# Reading mutations in a minibinder for feline APOBEC-3Ca

The target is the DNA dC->dU-editing enzyme APOBEC-3Ca from Felis catus.

Target sequence: MEPWRPSPRNPMDRIDPNTFRFHFPNLLYASGRKLCYLCFQVETEDYFSCDDSDRGVFRNKVHPWARCHAEQCFLSWFRDQYPYRDEYYNVTWFLSWSPCPTCAEEVVEFLEEYRNLTLSIFTSRLYYFWDPNYQEGLCKLWDAGVQLDIMSCDDFKHCWDNFVDHKGMRFQRRNLLKDYDFLAAELQEILR

Starting minibinder: GKKEKVIRQMERITEHFIEKQKRKFKELSDLINSSKDTKDQIEELIRMIIEDILEHIGLMIEMTLKIIANQ

Every structure and binding outcome here comes from computation, not from experiment.

## 1. Q9W, L59V and E62D

Q: On binder helix 1, Q9 hydrogen-bonds to target E186 and touches W130. On helix 2, L59 rests against target L28, Y29 and W130, and E62 against W130. What do Q9W, L59V and E62D do together?

A: Predicted binding is weaker, so the start remains the baseline. The binder shifts: W9 keeps the E186 bond but trades W130 for target F129, Q135 and E189, V59 loses L28, and D62 hydrogen-bonds to W130. Changing several side-chain sizes around W130 may disturb the fit.

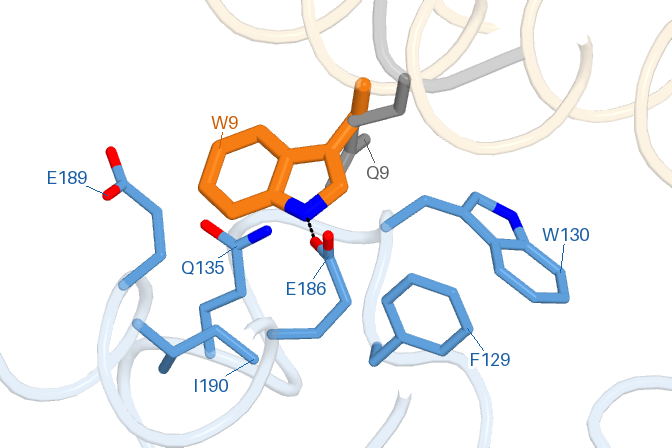
Q9W near target F129, W130, Q135 and E186, with the old side chain gray, the new one orange and target residues blue. Here and below, any dashes link polar atoms that lie close in one sampled model; only those that persist from model to model count as bonds in the text.

## 2. Q9Y, L59I and M63V

Q: Binder Q9, L59 and M63 all touch target W130. How does a design with Q9Y, L59I and M63V fare?

A: It is predicted to bind more weakly and is dropped. No reliable placement emerges, so its contacts are unknown. Beta-branched isoleucine and valine may fit around W130 less well, though the tyrosine could also be responsible.

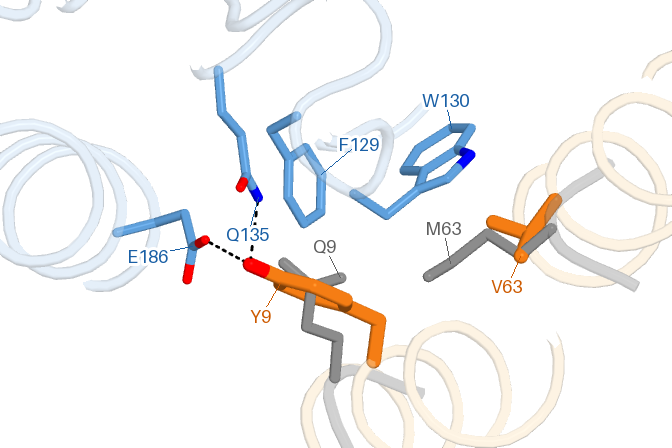
Q9Y and M63V with target F129, W130, Q135 and E186.

## 3. H16V and K20N

Q: On helix 1, H16 hydrogen-bonds to target D179 and leans on F182, while binder K20 forms a salt bridge with D179. What follows from H16V and K20N?

A: Predicted binding weakens, and the baseline stands. The binder's position is uncertain, but valine has no hydrogen-bonding side chain and asparagine no charge, so the hold on the D179 loop plausibly suffers.

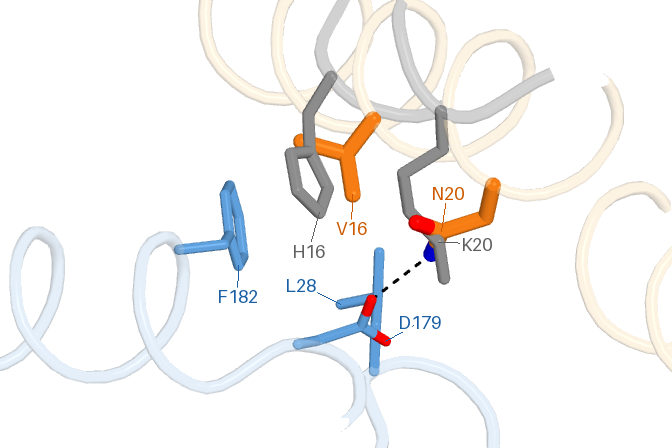
H16V and K20N beside target L28, D179 and F182.

## 4. E55N

Q: E55, on helix 2, only grazes target Y29. What happens with E55N?

A: Predicted binding is stronger, and E55N enters the baseline. N55 now settles against Y29. A short, neutral amide probably sits beside this aromatic loop residue more easily than a carboxylate, which is costly to remove from water.

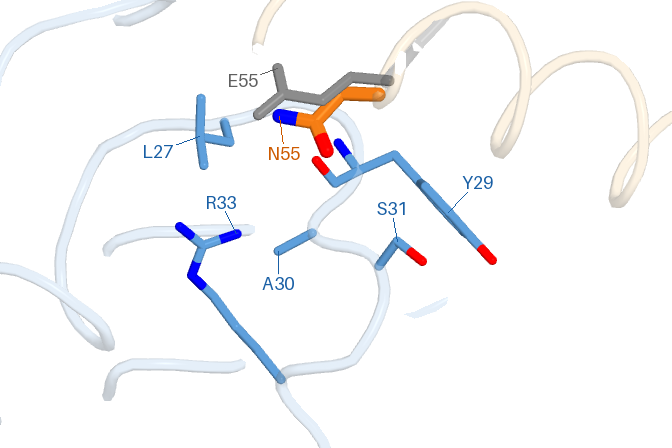
E55N with target Y29, A30, S31 and R33.

## 5. H16V, K20V and M48E

Q: Binder H16 and K20 engage target D179, and M48 on helix 2 lies against target R174. Where do H16V, K20V and M48E lead?

A: To much weaker predicted binding, so none is kept. The complex cannot be modelled with confidence. Removing the polar partners of D179 may contribute, as may valine's low helix propensity, but the effect of M48E cannot be separated out.

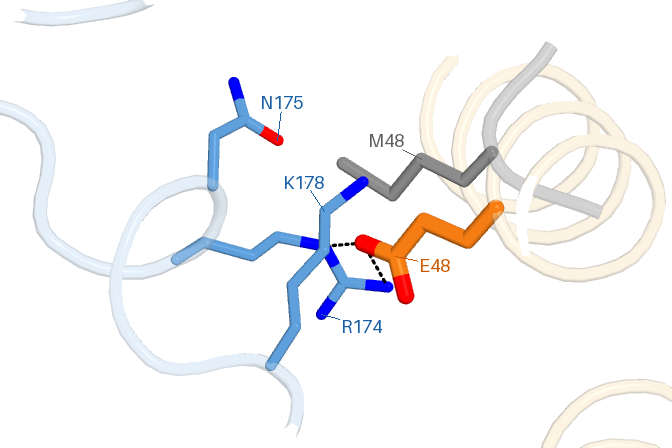
M48E near target R174, N175 and K178.

## 6. G58L

Q: G58, on helix 2, has no side chain and scarcely reaches target Y29. What does G58L do?

A: Predicted binding stays about level, and the baseline keeps glycine. L58 meets Y29, binder E62 hydrogen-bonds to that tyrosine, and binder K66 reaches target Y128. However, binder M48 leaves target R174 and binder E51 loses its salt bridge to target R33, so gains and losses may cancel.

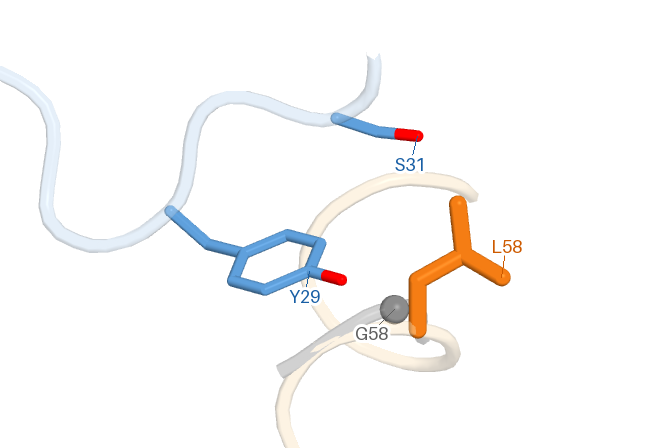
G58L beside target Y29 and S31.

## 7. K20M

Q: Binder K20 pairs its charge with target D179. What comes of K20M, which is similar in shape but neutral?

A: There is little change in predicted binding, and K20 stays. M20 only brushes target K178 and D179, while binder E51 gains a salt bridge to K178. Either the original bridge is worth little or the new one compensates.

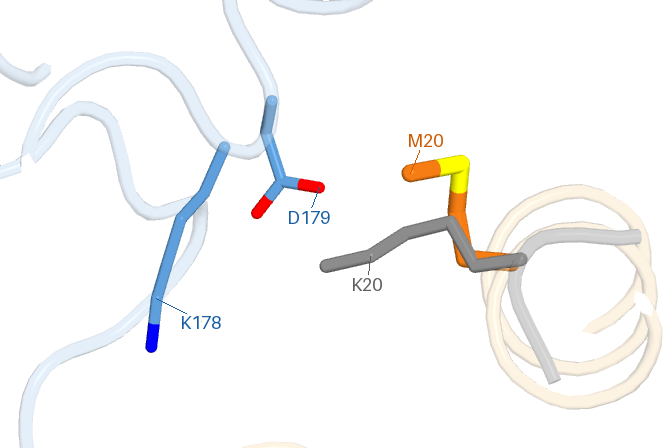
K20M with target K178 and D179.

## 8. H16Y and G58L

Q: Binder H16 contacts target D179 and F182, and G58 sits at the edge of target Y29. How does H16Y combine with G58L?

A: The design roughly ties the baseline in predicted binding and is not adopted. Y16 keeps the D179 hydrogen bond and F182 contact and adds target L28, while L58 meets Y29. Elsewhere, binder E27 and M48 release target R174. Position 16 seems to tolerate another ring that can donate a hydrogen bond.

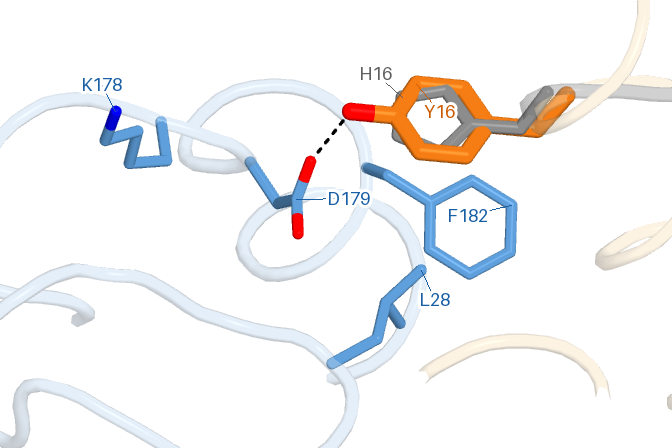
H16Y among target L28, K178, D179 and F182.

## 9. E62A

Q: In the baseline, binder E62 touches target Y29, Y128 and W130 and hydrogen-bonds to Y128. What is the effect of E62A?

A: Predicted binding is essentially unchanged, and the baseline retains E62. Alanine gives up Y128 but still meets Y29 and W130. Binder Q9 and L59 gain target F129, and binder E51 pairs with target K178. The Y128 bond appears replaceable.

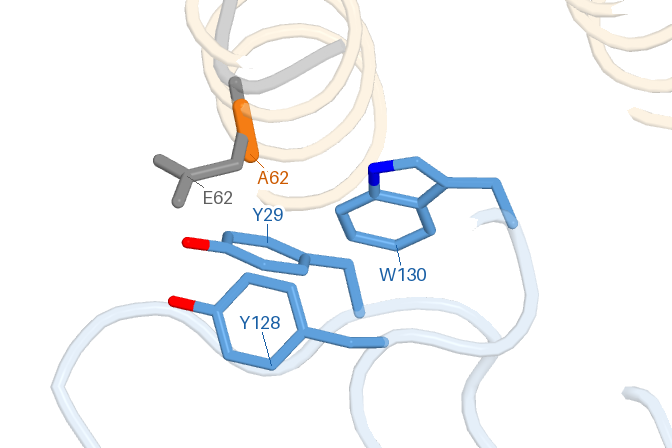
E62A with target Y29, Y128 and W130.

## 10. L59N

Q: Binder L59 lies against target Y29 and W130. What happens with L59N, a polar residue of similar size?

A: Predicted binding is far weaker, and leucine stays. N59 holds Y29 but loses W130. Binder I13 also loses target L28, and binder E27 and M48 part from target R174, although contacts appear elsewhere. This lone mutation suggests that the aromatic rings need a hydrophobic partner here.

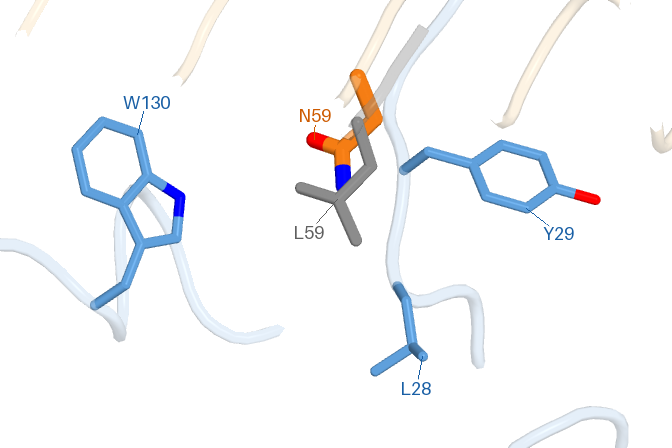
L59N near target L28, Y29 and W130.

## 11. I13L and K66N

Q: On helix 1, I13 nestles among target L28, F129 and F182. Near the end of helix 2, K66 forms a salt bridge with target D131. What about I13L with K66N?

A: The pair weakens predicted binding and is set aside. L13 keeps the same partners, while N66 exchanges the D131 bridge for contact with target W130. Binder E27 and M48 also lose target R174. The missing charge or the altered shape at position 13 could be responsible.

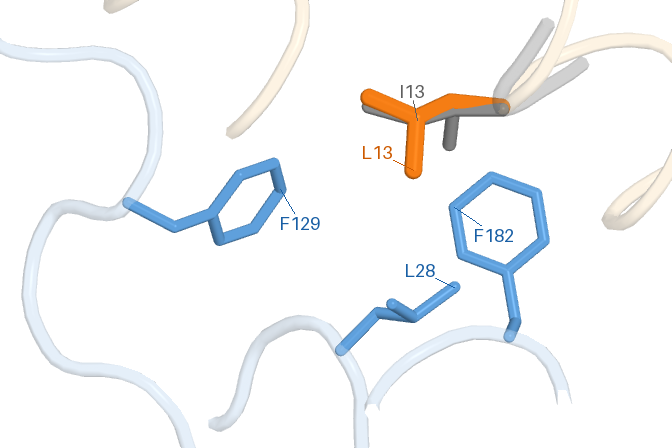
I13L with target L28, F129 and F182.

## 12. K20H, L45Q and M48D

Q: Binder K20 pairs with target D179. On helix 2, L45 skims target R174 and M48 rests on it. What do K20H, L45Q and M48D produce?

A: Weaker predicted binding, which leaves the baseline in place. H20 hardly reaches D179, Q45 has no consistent partner, and D48 bridges to target K178. Binder E27 loses its R174 bridge as well. Disengaging from R174 may contribute, though design 8 tolerates a similar loss.

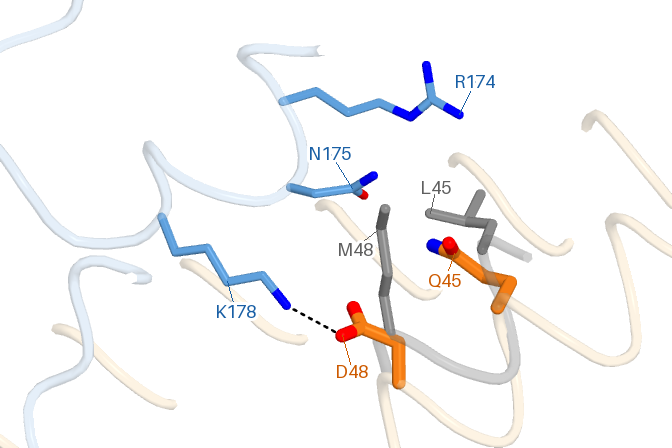
M48D and L45Q beside target R174, N175 and K178.

## 13. E27Y, N55M and G58I

Q: E27, on helix 1, forms a salt bridge with target R174. Binder N55 lies on target Y29, which G58 just brushes. How do E27Y, N55M and G58I compare with the baseline?

A: Binding is predicted to be weaker, and all are discarded. M55 contacts target Y29 and S31, but neither Y27 nor I58 finds a lasting partner. Binder E51 also loses target R33. New packing around Y29 apparently fails to repay the lost interactions.

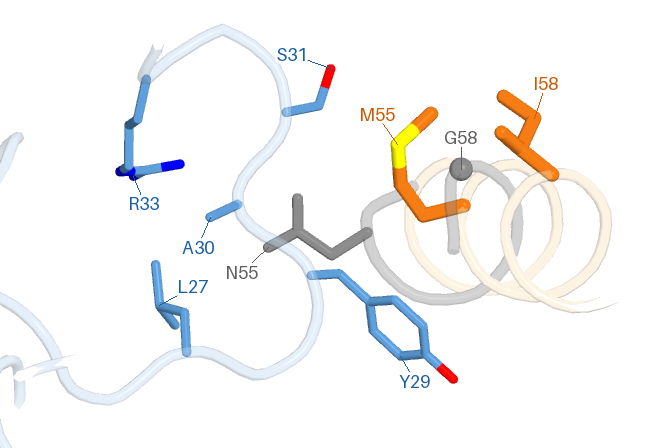
N55M and G58I near target Y29, S31 and R33.

## 14. M48E and L54I

Q: Binder M48 leans on target R174, while L54, further along helix 2, makes no regular contact. What results from M48E and L54I?

A: Predicted binding strengthens, and both join the baseline. E48 forms a salt bridge with R174, and I54 lightly touches target S31. The bridge is the likelier cause, although neither mutation is tested alone. M48E also appears in design 5, so a group's outcome need not describe each member.

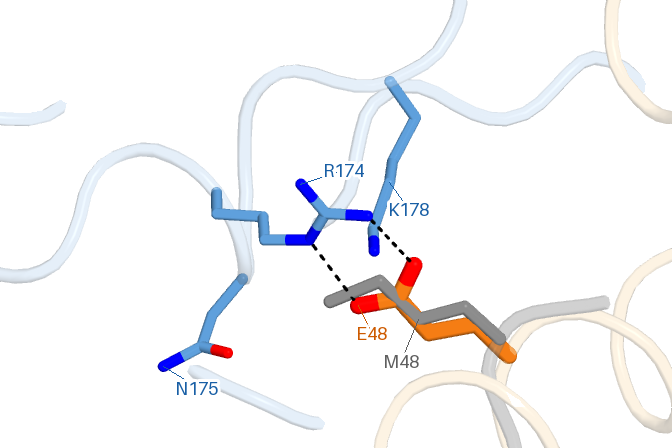
M48E with target R174, N175 and K178.

## 15. K2L, E44Q and K66F

Q: Neither K2 on helix 1 nor E44 on helix 2 steadily touches the target, while binder K66 pairs with target D131. What do K2L, E44Q and K66F bring?

A: Stronger predicted binding, and all three are carried forward. F66 spreads across target W130, D131 and P132, L2 also meets P132, and Q44 grazes target N175. Binder L59 adds target F129. Covering the tryptophan and proline with nonpolar groups may outweigh the lost salt bridge, but individual contributions are unresolved.

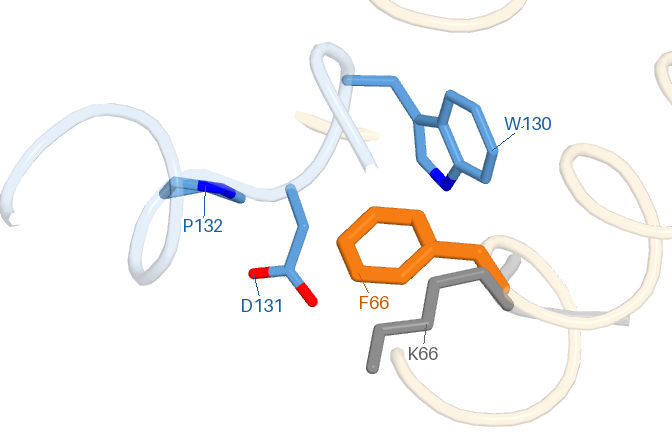
K66F beside target W130, D131 and P132.

## 16. L45V

Q: Binder L45 makes only glancing contact with target R174. What does L45V change?

A: Predicted binding holds about steady, so L45 remains. V45 is just as peripheral. Binder Q44 gains a hydrogen bond to target N175, and binder E48 a salt bridge to target K178, but the contacts do not explain why these bring no benefit.

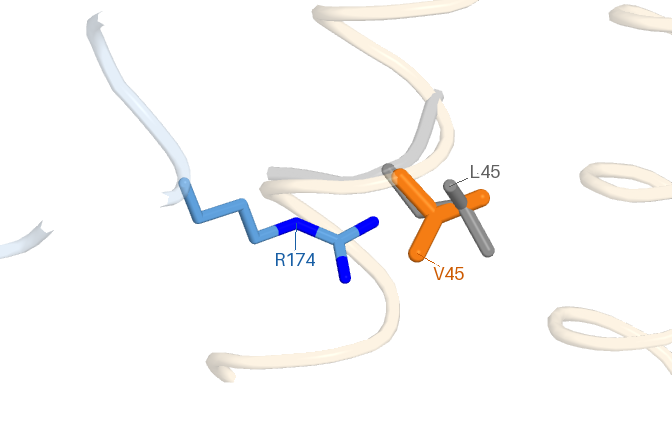
L45V next to target R174.

## What the target wants

The best design overall is design 15, which carries K2L, E44Q, M48E, L54I, E55N and K66F. Its interface is confidently modelled, and its predicted binding is far stronger than the start's.

Final sequence: GLKEKVIRQMERITEHFIEKQKRKFKELSDLINSSKDTKDQIEQLIREIIEDIINHIGLMIEMTLFIIANQ

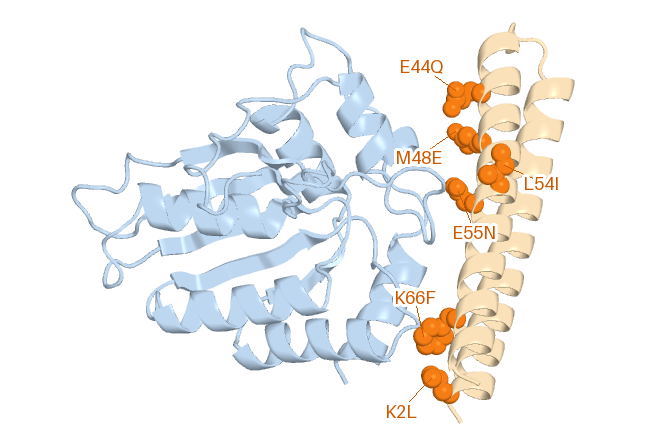
The final complex, with the target pale blue, the binder pale orange and side chains that differ from the start as orange spheres.

The predictions favor a hydrophobic center against the target's aromatic loops. The clearest case is binder L59, on target Y29, F129 and W130. Around it, binder I13 meets target L28, F129 and F182, binder M63 covers target W130, and binder F66 and L2 extend the patch to target P132.

At the edges, they favor matched polar groups. Neutral N55 on the binder hydrogen-bonds to the backbone of target Y29 and S31, and a hydrogen-bonding ring at position 16 suits target D179 and F182. Binder glutamates 27 and 48 face target R174, and glutamate 51 faces target R33. Binder Q9 and R12 engage target E186.

Binder positions 20, 45, 58 and 62 each tolerate the single mutation tried, without predicted gain. The predictions argue most directly against a polar residue such as asparagine at 59. They also disfavor combinations that put valine at 16 or a large aromatic at 9, although those mutations are never isolated.